Q: A phenylalanine in one target loop lies against both a strand and the helix of an 85-residue minibinder. The target is ADP-ribose pyrophosphatase from Bacteroidota.

Target sequence: MKGIFNVRVYAIIINQANEVLLTDEHRFGTSFTKFPGGGLEYGEGLKDGLIREIREELNTEVCSMQHFYTTDFFQPSVFHENQQIISVYYRVNLNNYSHIQTQDEPFCFQQGAKEFAQEFRWKKITEFSPNDVSFPIDKYVANLIVAANTHRL

Starting binder: MRAESQVVVNYGGKKYKVTLVFIKIKDGLSTFDVEVIHKGKVQKFTIIVEFVDGEPEIIYSDESLSDEIKQVVLNALKQLLAFLQ

The two are predicted to dock like this:
Amino acid sequence: MKGIFNVRVYAIIINQANEVLLTDEHRFGTSFTKFPGGGLEYGEGLKDGLIREIREELNTEVCSMQHFYTTDFFQPSVFHENQQIISVYYRVNLNNYSHIQTQDEPFCFQQGAKEFAQEFRWKKITEFSPNDVSFPIDKYVANLIVAANTHRL
Amino acid sequence: MRAESQVVVNYGGKKYKVTLVFIKIKDGLSTFDVEVIHKGKVQKFTIIVEFVDGEPEIIYSDESLSDEIKQVVLNALKQLLAFLQ
Repeated sequence: MKGIFNVRVYAIIINQANEVLLTDEHRFGTSFTKFPGGGLEYGEGLKDGLIREIREELNTEVCSMQHFYTTDFFQPSVFHENQQIISVYYRVNLNNYSHIQTQDEPFCFQQGAKEFAQEFRWKKITEFSPNDVSFPIDKYVANLIVAANTHRL
Repeated sequence: MRAESQVVVNYGGKKYKVTLVFIKIKDGLSTFDVEVIHKGKVQKFTIIVEFVDGEPEIIYSDESLSDEIKQVVLNALKQLLAFLQ
């Protein structure tokens, strides 16, 4: 088999105020929004990989994890014909939510910086939509999050 | 599902909203429909992109692109690449 599977793992973190945590990133003058997480490294399980990402990005510990969604359609790499992407999302509870430094508005970075910048922002789920995230699979998951919240009393 | 990516690019003191719609990849060449918005002014075009060692290069556009718009689009492509690895 010539194909390559690129596996990505992400966290859906919702606080007691019913707000979902978003990551705003800035690189070389370009800003975008995604869920916390990243690429799975060879030699890790999905949960261990996400725990590592949460420690690295949020400097906090995972309390519990529940599988939410795994892409079940062909998601091609737009850069490599023989690569496809599998994205895995977990609902994650943290040990400490107040430790996370957050911003009230997206993209509070200095313009023109060449260094990586990463900020976190809570978004009320009642105001959350696919337009709040930058990339296609996260937009799909945003719809799933909104739909799941609609079924609450 | 539409393979649409939306990022904000700051370049030359200006803020651009860039939408990249992936169309296809063949023979290592990726085709995108692009929308660039600055202060409500919209430019739309189609590009063909080659990636060499993680760097995007626009090898075709169906419109003449200023150096500024070309760099804005290249910056957006770099971030889509970083997201997808």

How are variants of this binder compared?

A: Each is set against the parent, the best design so far. Structures and binding changes alike come from a structure prediction model's assessment of each interface, and none is measured. The phenylalanine you mention is target F79.

Q: What does Q to N at position 6 do?

A: Binder Q6, in the first strand, hydrogen bonds to target S134 and K139 and rests against that lysine. The mutation is predicted to improve binding and is carried forward. Asparagine keeps the hydrogen bonds but gives up the packing. The shorter amide may hold the same partners with less flexibility.

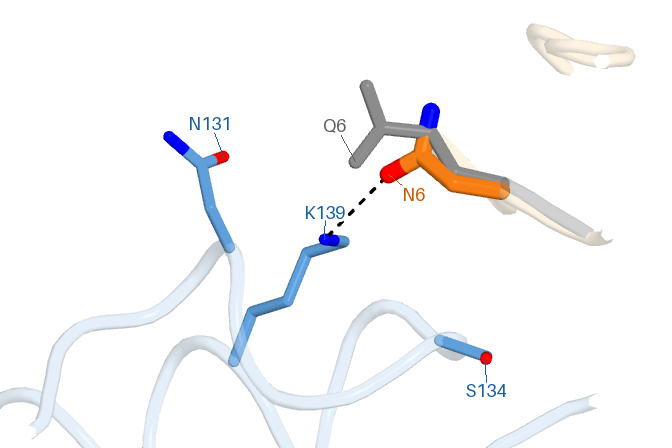
Q to N at position 6, with the old side chain gray, the new one orange, and target N131, S134 and K139 blue. Dashes in these pictures mark polar contacts in a single prediction; the discussion ignores those that don't recur across predictions.

Q: And L to G at position 84?

A: Binder L84, in the terminal loop, touches target F79 and I85 and makes a backbone hydrogen bond to target N6. The modelled interface improves, so this becomes the parent. Glycine makes little contact, but binder Q85 gains a backbone hydrogen bond with target V78. Binder F83 picks up target E25 and R27 while losing its bond to R8. Glycine's flexibility probably lets the tail settle differently.

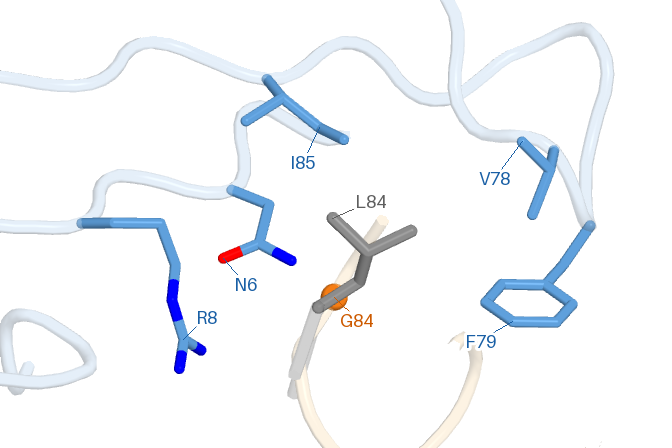
L to G at position 84, near target N6, V78, F79 and I85.

Q: What about F to W at position 22?

A: Binder F22, in the second strand, sits against target V78. Tryptophan is predicted to impair binding severely, and phenylalanine stays. The variant cannot be placed reliably on the target, so its contacts are unknown. The larger ring may not fit beside this loop.

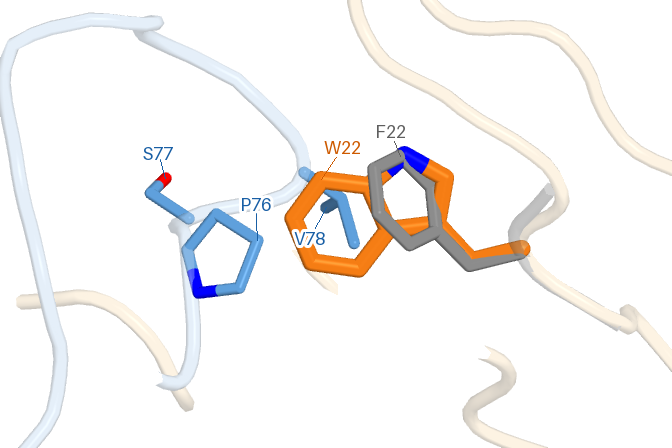
F to W at position 22, overlaid on the parent's pose beside target P76, S77 and V78.

Q: How does F to M at position 83 fare?

A: Binder F83, on the helix, contacts target E25, R27, F32, K34 and F135. Methionine comes out ahead in the prediction and is kept. It still touches target F32 and F135, and the backbone hydrogen bond to target R8 returns. A flexible chain plausibly fits among these aromatic and charged residues more easily than a rigid ring.

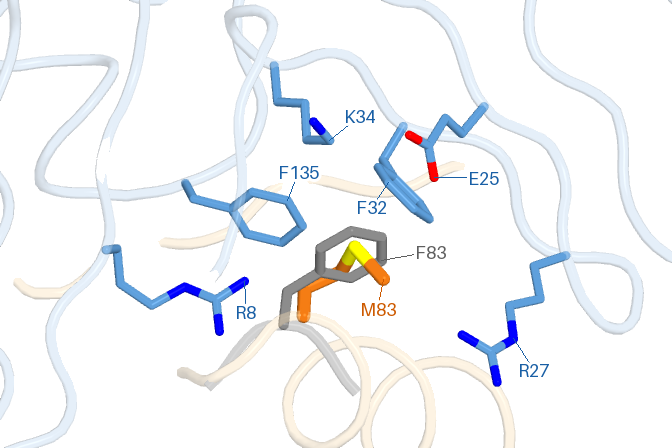
F to M at position 83, among target R8, F32, K34 and F135.

Q: What happens with I to T at position 25?

A: Binder I25, in the second strand, lies across target F79, H80 and E81. This variant is predicted to bind far worse and is dropped. Threonine only grazes target V78 and E81, and binder D27 loses its backbone hydrogen bond to E81. Threonine is branched like isoleucine, but seems too small and polar to cover the loop.

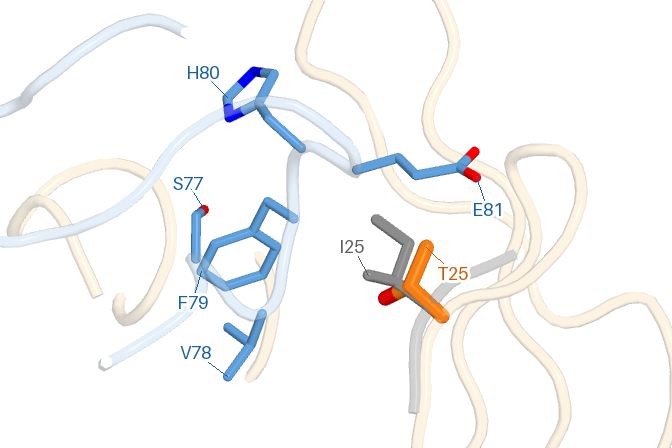
I to T at position 25, facing target V78, F79, H80 and E81.

Q: And I to H at position 25?

A: Against the same isoleucine, spanning target F79 to E81, histidine is predicted to weaken binding, though less than threonine. I25 stays. Histidine reaches target F79 and E81 but misses H80. Its bulk may preserve some packing, while neither polar replacement matches isoleucine's nonpolar surface.

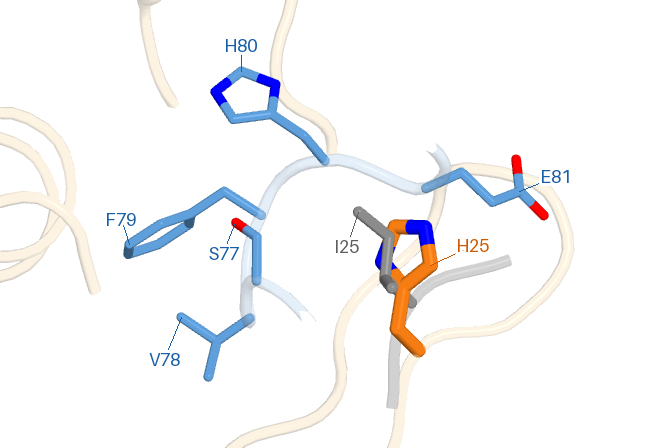
I to H at position 25, facing target F79, H80 and E81.

Q: What does M to N at position 83 do?

A: Binder M83 touches target F32 and F135, with a backbone hydrogen bond to R8. The modelled interface deteriorates sharply, so methionine remains. Asparagine still meets both rings but loses the R8 bond, and new helix contacts with target F28 do not compensate. A short side chain may put its polar amide awkwardly close to the rings.

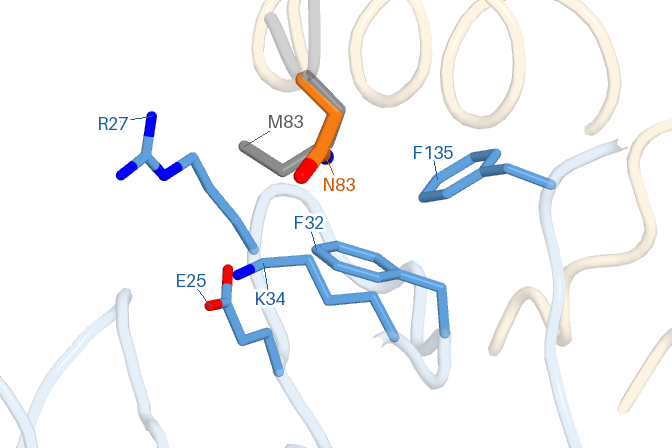
M to N at position 83, among target F32, K34 and F135.

Q: How about Q to V at position 79?

A: Binder Q79, on the helix, leans on target R27, T30 and F32. Valine is predicted to strengthen binding greatly and joins the parent. It keeps target T30 and F32 and trades R27 for F135. Meanwhile, binder N75 hydrogen bonds to the backbone of target F28, and binder K78 rests against that residue. A compact nonpolar group probably suits this aromatic patch and helps seat the helix.

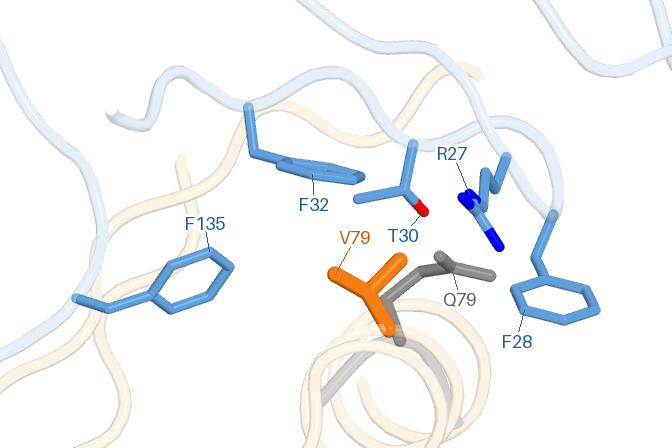
Q to V at position 79, with target R27, F28, T30, F32 and F135.

Q: What of F to L at position 32?

A: The binder's own F32, in the third strand, touches target V78. Predicted binding is about the same, and the parent stands. Leucine also reaches V78, suggesting that this contact does not need a ring.

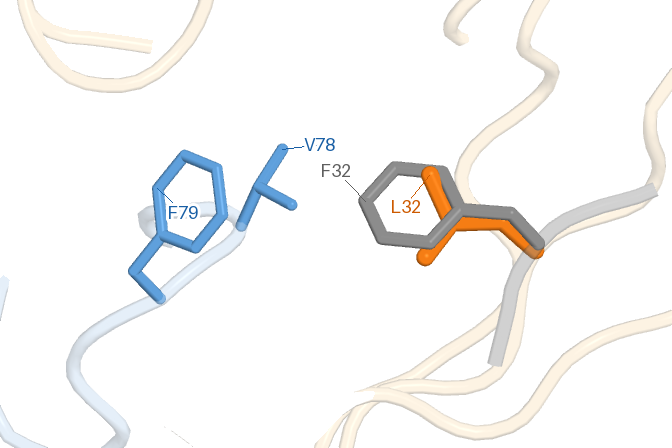
F to L at position 32, beside target V78 and F79.

Q: And V to E at position 8?

A: Binder V8 pairs its backbone with target S31 and contacts F107. The variant comes out level in the prediction and is not kept. Glutamate preserves both interactions, likely because backbone pairing depends little on this side chain.

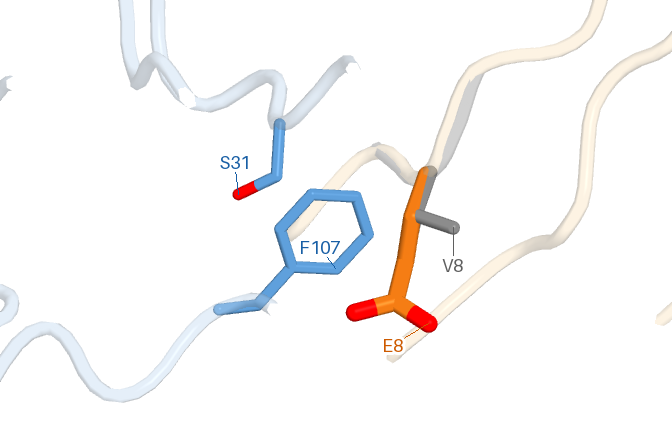
V to E at position 8, beside target S31 and F107.

Q: What follows from K to V at position 26?

A: Binder K26, in the second strand, only brushes target E81. The modelled interface is essentially unchanged, so lysine stays. Valine is just as peripheral, and the positive charge apparently contributes little despite the nearby glutamate.

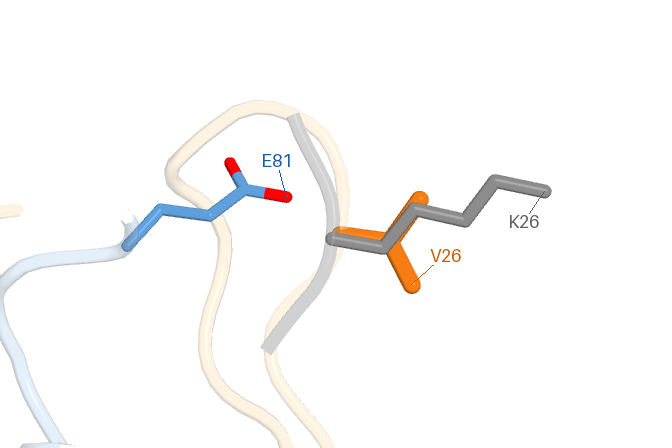
K to V at position 26, near target E81.

Q: How does F to I at position 51 compare?

A: Binder F51, in the fourth strand, contacts target H80 in the parent. The variant is predicted to bind about as well and is set aside. Isoleucine meets target F79 instead, which binder F32 now also touches. One patch of loop packing seems to substitute for another.

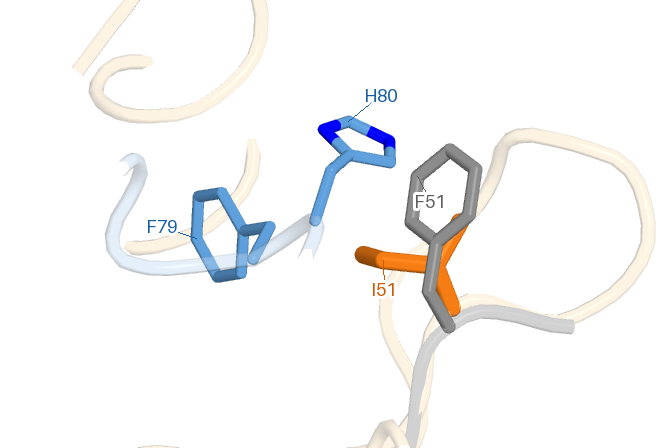
F to I at position 51, beside target F79 and H80.

Q: What about M to Q at position 83?

A: In the current parent, M83 contacts target F32, K34 and F135 and bonds through its backbone to R8. Predicted binding holds steady, and methionine is retained. Glutamine reproduces all those contacts. Since it is a longer version of asparagine, reach and flexibility appear to matter more here than being nonpolar, although the two amides are compared with different parents.

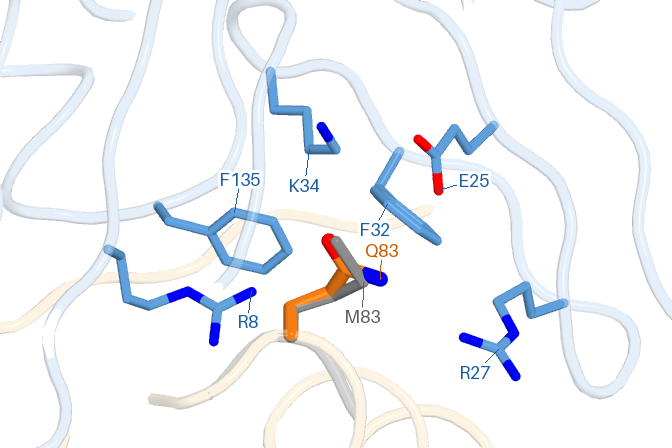
M to Q at position 83, among target R8, F32, K34 and F135.

Q: And G to Y at position 28?

A: Binder G28, in a loop, makes a backbone hydrogen bond to target E81. The prediction hardly moves, so glycine stays. Tyrosine keeps the bond and adds packing against E81. There seems to be room for a ring, but no evident benefit.

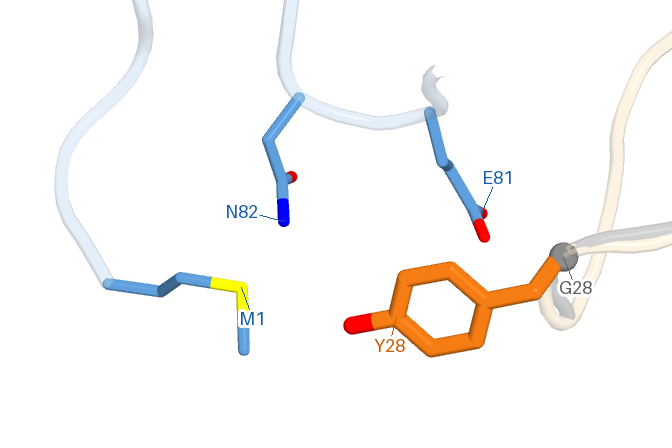
G to Y at position 28, near target M1, E81 and N82.

Q: What does S to A at position 5 do?

A: Binder S5, in the first strand, has only glancing contact with target S134, F135 and P136. The modelled interface neither improves nor deteriorates appreciably, and the parent is unchanged. Alanine skims S134 and F135, so the hydroxyl looks dispensable.

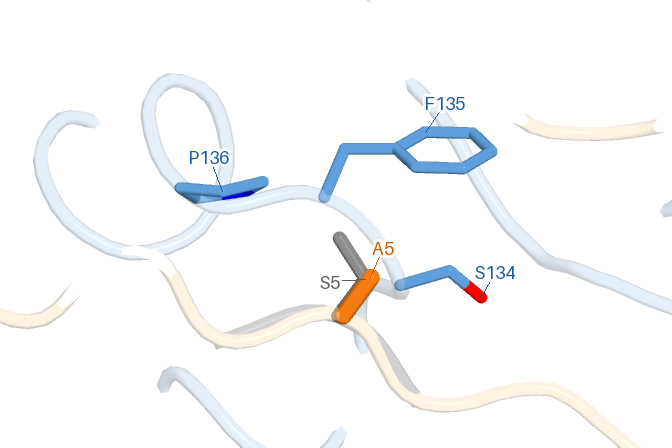
S to A at position 5, near target S134, F135 and P136.

Q: How about N to D at position 6?

A: Binder N6 hydrogen bonds to target S134 through its backbone and also bonds to K139. Aspartate is predicted to bind similarly and is not adopted. It keeps the backbone bonds and forms a salt bridge with K139. The cost of drawing charges out of water may offset their attraction.

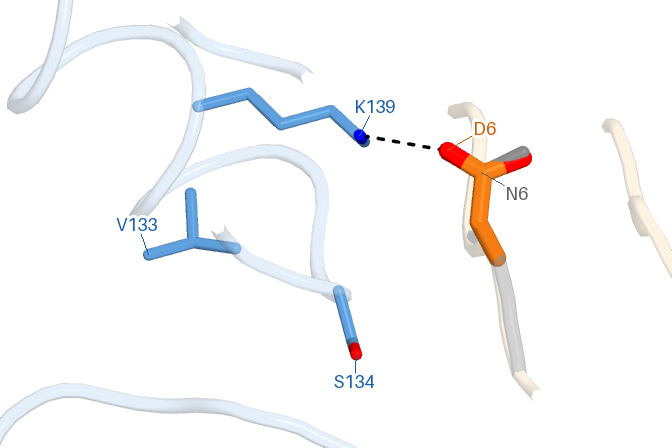
N to D at position 6, with target V133, S134 and K139.

Q: What happens with E to M at position 4?

A: Binder E4, in the first strand, sits at the fringe of target S134, F135, P136 and K139. The prediction is roughly a tie, so glutamate remains. Methionine also makes little contact, while binder M1 and R2 shift partners. Binder M83 loses its bond to target R8, which suggests that this bond alone does not explain the results at position 83.

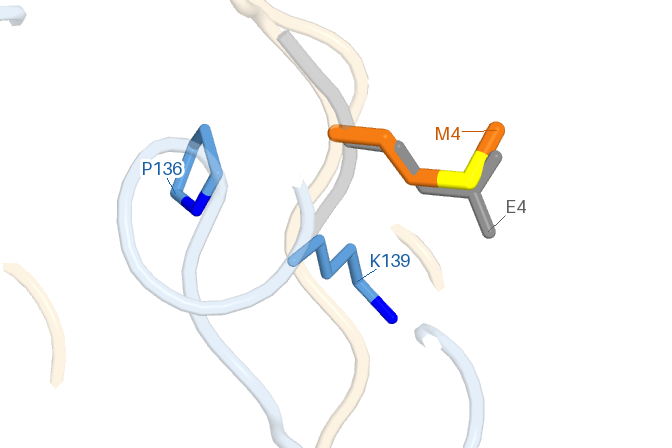
E to M at position 4, near target P136 and K139.

Q: And V to T at position 7?

A: Binder V7, in the first strand, rests on target T30. Predicted binding is little altered, and valine stays. Threonine keeps that contact, presumably because its shape is so similar.

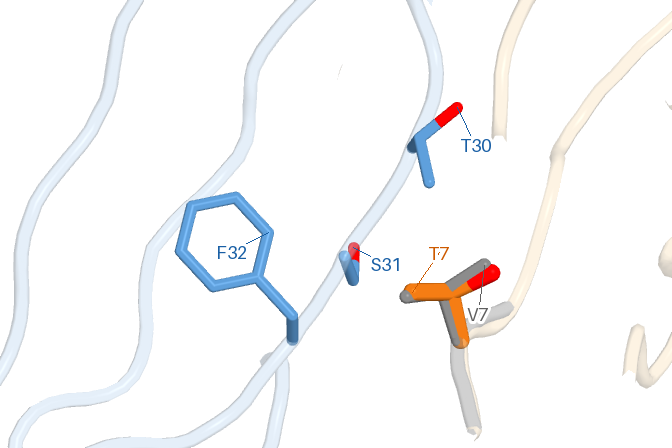
V to T at position 7, beside target T30, S31 and F32.

Q: Which design ranks highest overall?

A: The one combining Q to N at position 6, Q to V at position 79, F to M at position 83 and L to G at position 84. It is predicted to bind far better than the start, and its interface is modelled with confidence.

Its sequence: MRAESNVVVNYGGKKYKVTLVFIKIKDGLSTFDVEVIHKGKVQKFTIIVEFVDGEPEIIYSDESLSDEIKQVVLNALKVLLAMGQ

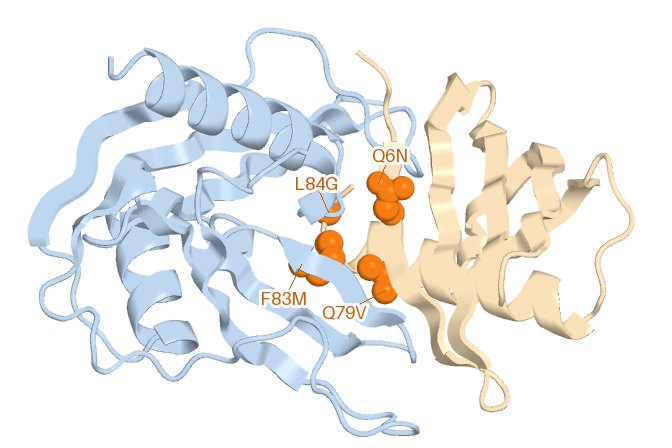
The whole final complex, with the target pale blue, the binder pale orange and side chains that differ from the start as orange spheres.

Q: What does this target want from a binder?

A: The predictions favor a helix fitted against target F32 and F135, with compact, nonpolar valine at binder position 79, a long, flexible methionine or glutamine at 83, and glycine at 84. Against the target loop from V78 to E81, they favor phenylalanine at binder position 22 and isoleucine at 25, while 32 and 51 accept aliphatic replacements for their rings.

The binder's first strand pairs its backbone at positions 6, 8 and 10 with target S134, S31 and G29. It tolerates several side chain changes, with short asparagine or aspartate favored at 6. The predictions argue against tryptophan at 22, polar threonine or histidine at 25, and the short amide of asparagine at 83.